The target was SMU_1141c, a small protein of the UPF0223 family. Its binding site comprised a helical face and the loop near its amino terminus, and the binder was a 66-residue minibinder of three helices.

Target sequence: MTKNYAYPLDLSWSTEEITSVLSFLNLVEKAYENRVEAALLLKSYQNYKTIVSSKLQEKQIDRNFERVSGYSTYRAVQAAKAKEKGFISLEN

Starting binder sequence: QDLGRELSEENIDRLIALMRKQNGLPPDAASPEERAFFADKISRRLAADPEQVTAIRRRLDAEAAQ

Predicted structure:
Amino acid sequence: MTKNYAYPLDLSWSTEEITSVLSFLNLVEKAYENRVEAALLLKSYQNYKTIVSSKLQEKQIDRNFERVSGYSTYRAVQAAKAKEKGFISLEN
Amino acid sequence: QDLGRELSEENIDRLIALMRKQNGLPPDAASPEERAFFADKISRRLAADPEQVTAIRRRLDAEAAQ
């Protein structure tokens, strides 16, 4: 059962930056709750990485998001990379 | 100004279109299923933080005014 939780957004970000981070997190949620095209998730991840460029920051967000949602951004990206084309669907 | 507590349907559609554009997809071509999923997530998750809702709505309203 998914609890209600806030996204780890930084409100100092521009509209484009917030949208990129939000888009990536929404697609990770979709991967766990339904399915998502691997190419789409990877494109959103590329955009996300331009905002969250440091490995430390990315790991912090991944840990925090998994704590509140149960979803791992890392696992979703790895699954999409392994699939390359088509859909991925994950389980907690 | 307008400090509403939720995003309007119009603002949700704008946000979905912006997300799709950034991902290289036609902005207005989300399927009804996709729109329902993202609209639900956006509404629920942003409602958990009213400051996020206010900030995002202000940004979307400013873009619509251009």

In the starting design, binder helix 1 lay against target T19, L22 and S23. Helix 2 ran from target E29 and E33 to the loop at Y5 and Y7, and helix 3 met target L9, L11 and I18. All structures were computed, and the effect of each replacement was inferred from those predictions rather than measured.

## Variant 1: Q1S

The predicted binding outcome for Q1S, compared with the starting design, was a gain. Neither glutamine nor serine made steady contact with the target from this loop position at the binder's amino terminus, so the contacts did not explain the result. Q1S was carried forward.

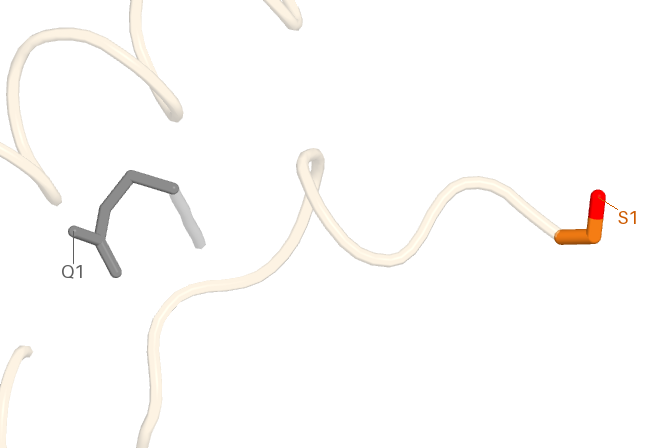
Q1S, with the old binder laid onto the new pose, the old side chain gray and the new one orange; target residues, blue in other close-ups, are too distant to appear. The close-ups each come from a single predicted structure, whose polar contacts are dashed; the description keeps to bonds found in a majority of the models.

## Variant 2: L18A+A29G+L46F

After L18A+A29G+L46F, the binder was predicted to bind more tightly than the best design so far. In helix 2, L46 had only grazed target Y7 and L9, whereas F46 rested against target L9 and L22. Binder position 18 stayed in marginal contact with target T19, and loop position 29 had no steady partner before or after. Binder D49 gained contact with target A6, while binder R59 lost target T15.

The larger ring plausibly filled a hydrophobic space better, although no variant isolated its effect. All three replacements were kept.

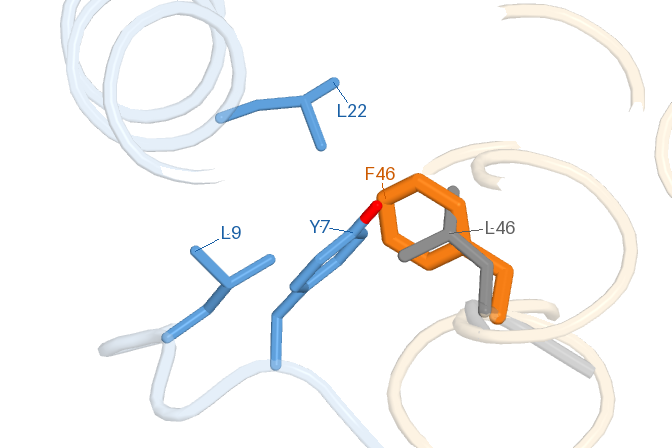
L46F beside target Y7, L9 and L22.

## Variant 3: I56L

Carrying I56L, the design was expected to be a weaker binder than the best design so far. Leucine still met target I18 from helix 3, but contacts changed elsewhere. Binder I42 gained target Y7 and L22, while binder L15 lost target L22 and binder F38 lost target L27 and K30. Moving the branch point of the side chain may have altered how the helices settled on the target. I56 was retained.

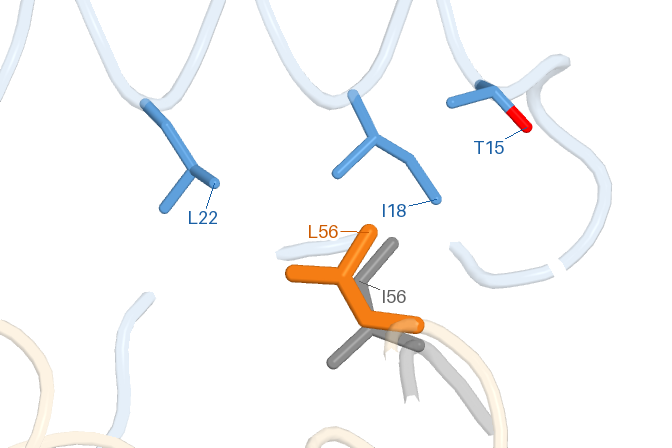
I56L with target T15, I18 and L22.

## Variant 4: K41W

K41W was a large predicted regression from the best design so far. From helix 2, K41 had lain against target E29 and formed a salt bridge with target E33. The variant could not be placed reliably on the target, so its contacts were unknown. A bulky, neutral ring was probably a poor substitute for a positive charge beside these glutamates, and K41 stayed.

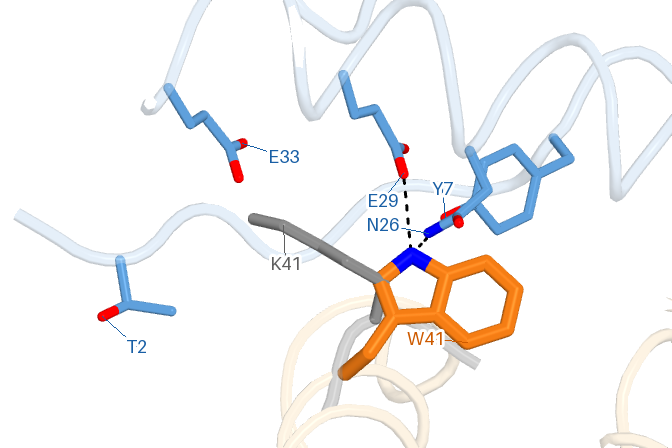
K41W with target residues including N26, E29 and E33.

## Variant 5: I42K+R45K+D49Y

Predicted binding after I42K+R45K+D49Y was sharply reduced relative to the best design so far. Binder R45 had hydrogen-bonded to target Y5 and the K3 backbone, lain against target Y5 and Y7, and paired with target E29. Binder I42, also in helix 2, had brushed target Y7 and N26, and binder loop residue D49 had touched target A6. No dependable pose emerged, and the loss could not be assigned to one replacement. None was kept.

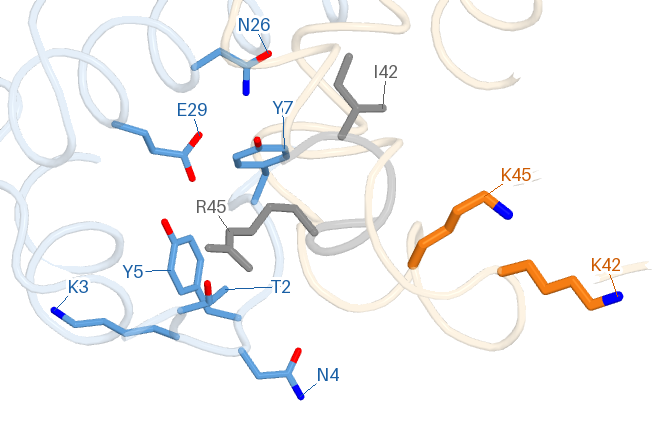
R45K and I42K, laid onto the earlier design's pose, near target K3, Y5, Y7, N26 and E29.

## Variant 6: R45W

Computed affinity after R45W stood above that of the best design so far. The arginine's hydrogen bonds and its salt bridge to target E29 gave way to tryptophan packing against target A6, Y7, L9 and L22. Binder R44 gained a hydrogen bond to target N4, and binder A18 settled against target T19, although binder M19 lost that partner and binder Q22 lost its bonds to the backbone of target E16 and S20.

Burying a broad ring between the target's loop and helix apparently outweighed the polar contacts given up. R45W was carried forward.

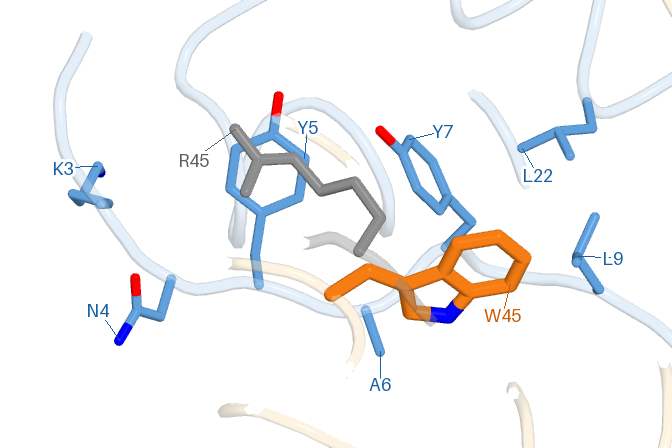
R45W among target residues including Y5, A6, Y7, L9 and L22.

## Variant 7: K41T+R44H+Q52N

Against the best design so far, the modelled outcome for K41T+R44H+Q52N was a heavy loss. The binder shifted on the target. T41 hydrogen-bonded to target N26 and E29 but lacked the salt bridge to target E33. H44 left target T2 and N4 for E29, F65, V68 and S69. In helix 3, Q52 had bonded to the backbone of target Y7, whereas the shorter N52 had no steady partner.

The new contacts evidently did not compensate for the old, though the separate effects were unresolved. The variant was set aside.

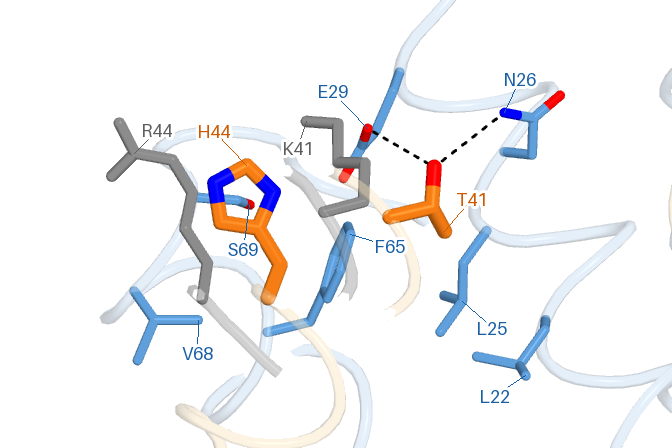
K41T and R44H, with the old binder laid onto the new pose, near target N26, E29, F65, V68 and S69.

## Variant 8: D49W

After D49W, the binder was predicted to bind far more loosely than the best design so far. In the loop between helices 2 and 3, D49 had touched target A6, but tryptophan lay against target L11 instead. Binder W45 also lost target A6, despite some gains elsewhere in the interface. This turn may have needed a small or negatively charged side chain, and D49 was retained.

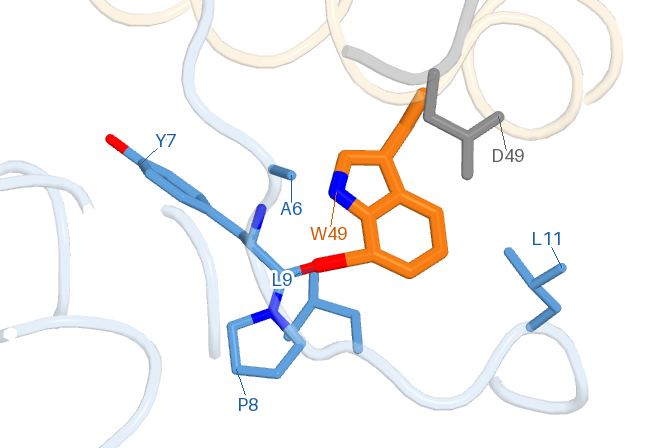
D49W, with the old binder laid onto the new pose, beside target A6, Y7, P8, L9 and L11.

## Variant 9: D49Y

With D49Y alone, the design was expected to be a much weaker binder than the best design so far. Tyrosine touched target A6 just as aspartate had, so the contacts offered no explanation. Together with D49W, the result suggested that this binder loop tolerated large aromatic residues poorly, which may also have contributed in variant 5. Aspartate again stayed.

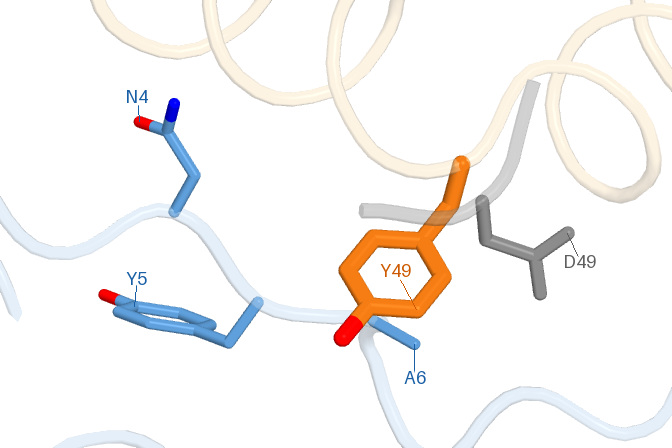
D49Y beside target N4, Y5 and A6.

## Variant 10: Q22S

Q22S represented a step back from the best design so far in predicted binding. In helix 1, Q22 had rested on target T19 and S20 and hydrogen-bonded to the latter. Serine still touched target S20 but lost T19 and bonded to target S23 instead. It was probably too short to reproduce glutamine's combination of packing and bonding, and it was not adopted.

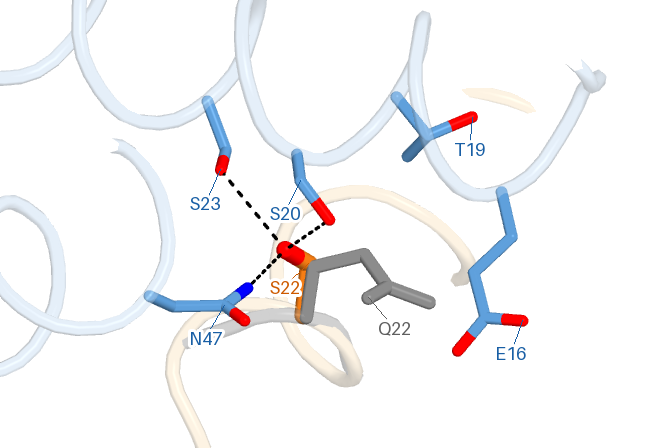
Q22S with target E16, T19, S20, S23 and N47.

## Variant 11: L60H

Modelled binding after L60H was greatly reduced from that of the best design so far. In helix 3, L60 had leaned on target T15, whereas histidine made no steady contact. Binder K41 gained a salt bridge with target E29, to no net benefit. Leucine may have supplied useful nonpolar cover at the edge of the site or helped to seat its own helix. L60 was kept.

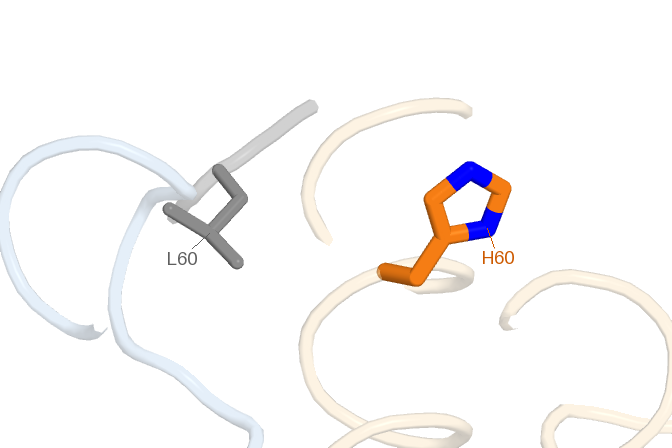
L60H, with the old binder laid onto the new pose and no target residue near enough to be drawn.

## Variant 12: F37Y

Predicted affinity after F37Y fell below that of the best design so far. From helix 2, F37 had spread across target E29, K30 and E33. Tyrosine hydrogen-bonded to target E33 but lost the other partners, while binder K41 gained a salt bridge with target E29. Charged side chains have nonpolar stems, and covering these seemed more valuable than adding a polar bond. F37 remained.

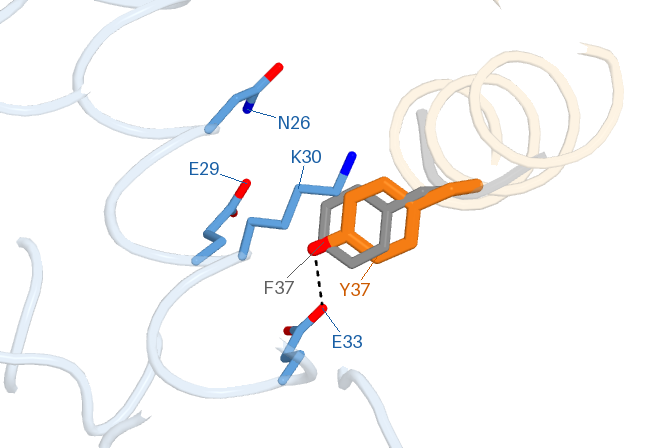
F37Y with target N26, E29, K30 and E33.

## Variant 13: Q22I

The computed binding outcome for Q22I, relative to the best design so far, was a loss. Isoleucine contacted target E16, T19 and S20, and its backbone bonded to target N47, but its side chain could not hydrogen-bond to target S20. Serine had also lost that bond, which suggested that it mattered more than added packing. Q22 was retained.

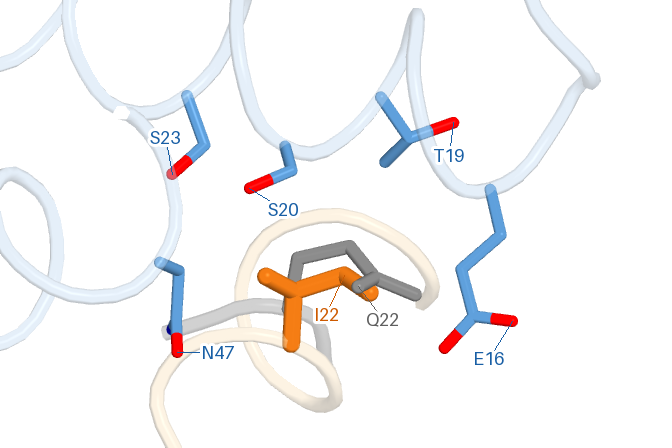
Q22I with target E16, T19, S20, S23 and N47.

## Variant 14: I56H

After I56H, the binder was expected to hold the target far more loosely than the best design so far. I56 had sat against target I18, and the variant gave no trustworthy pose for comparison. A flat, polar ring probably suited this aliphatic contact poorly. Since even leucine had fared worse, shape appeared to matter alongside hydrophobicity. I56 stayed.

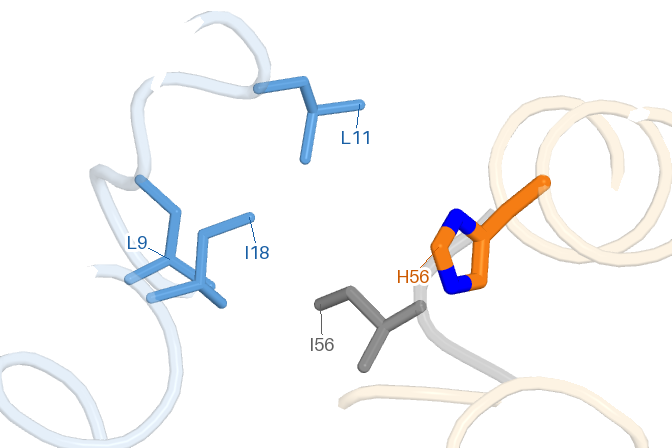
I56H, laid onto the earlier design's pose, near target L9, L11 and I18.

## Variant 15: Q52K

Carrying Q52K, the design was predicted to be a far weaker binder than the best design so far. Q52 had hydrogen-bonded to the backbone of target Y7 and rested on target L9. Lysine moved along the target loop, bonding to the L9 backbone and touching L11. An amide can both donate and accept hydrogen bonds, whereas lysine's amine only donates. Glutamine's chemistry and reach probably both mattered, as asparagine had also missed target Y7 in variant 7. Q52 was kept.

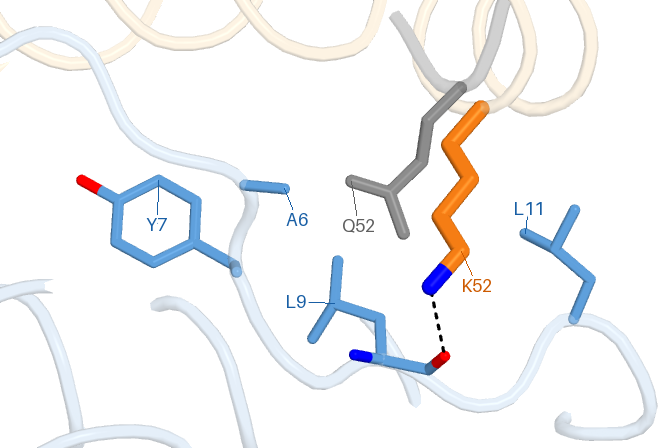
Q52K beside target A6, Y7, L9 and L11.

## Variant 16: Q22R+F37W+W45R

Q22R+F37W+W45R marked a steep decline in modelled binding from the best design so far. R22 kept a hydrogen bond to target S20 and added a salt bridge with target E16, while W37 covered target N26, E29 and K30 but not E33. R45 regained target Y5 and E29 at the cost of A6, L9 and L22, and binder R44 lost its bond to target N4.

Reversing R45W probably contributed, but the share of each replacement was unknown. None was carried forward.

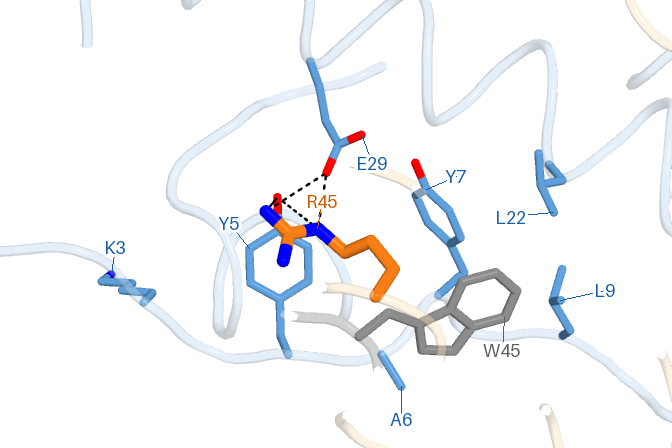
W45R among target residues including Y5, A6, Y7, L9, L22 and E29.

## The resulting design

The best design overall was variant 6, which carried Q1S+L18A+A29G+R45W+L46F. It was predicted to bind far better than the starting design, and its interface was modelled with confidence.

Final binder sequence: SDLGRELSEENIDRLIAAMRKQNGLPPDGASPEERAFFADKISRWFAADPEQVTAIRRRLDAEAAQ

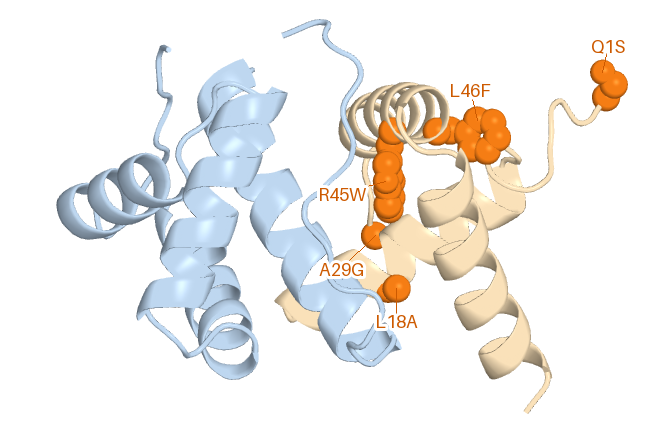
The whole final complex, with the target pale blue, the binder pale orange and the side chains that differ from the start as orange spheres.

The predictions favored aromatic packing where the target's loop met its helix, around target L9 and L22. Tryptophan at binder position 45 was the clearest case, and phenylalanine at 46 had support only as part of a combination. In helix 3, they favored aliphatic residues, with isoleucine at 56 against target I18 and leucine at 60 against target T15. An unsubstituted phenyl ring at binder position 37 suited the stems of target E29, K30 and E33.

Around this packing, the preferred polar residues were glutamine at 22 for target S20, lysine at 41 for target E33, glutamine at 52 for the target Y7 backbone, and aspartate in the turn at 49. Binder N23, R44, R59 and E63 supplied further hydrogen bonds, though none was tested alone.

The predictions argued against large aromatics at binder positions 41 and 49, histidine at 56 or 60, and lysine at 52. Even the conservative I56L and F37Y were disfavored, so the modelled interface called for side chains matched in shape and reach as well as in chemical class.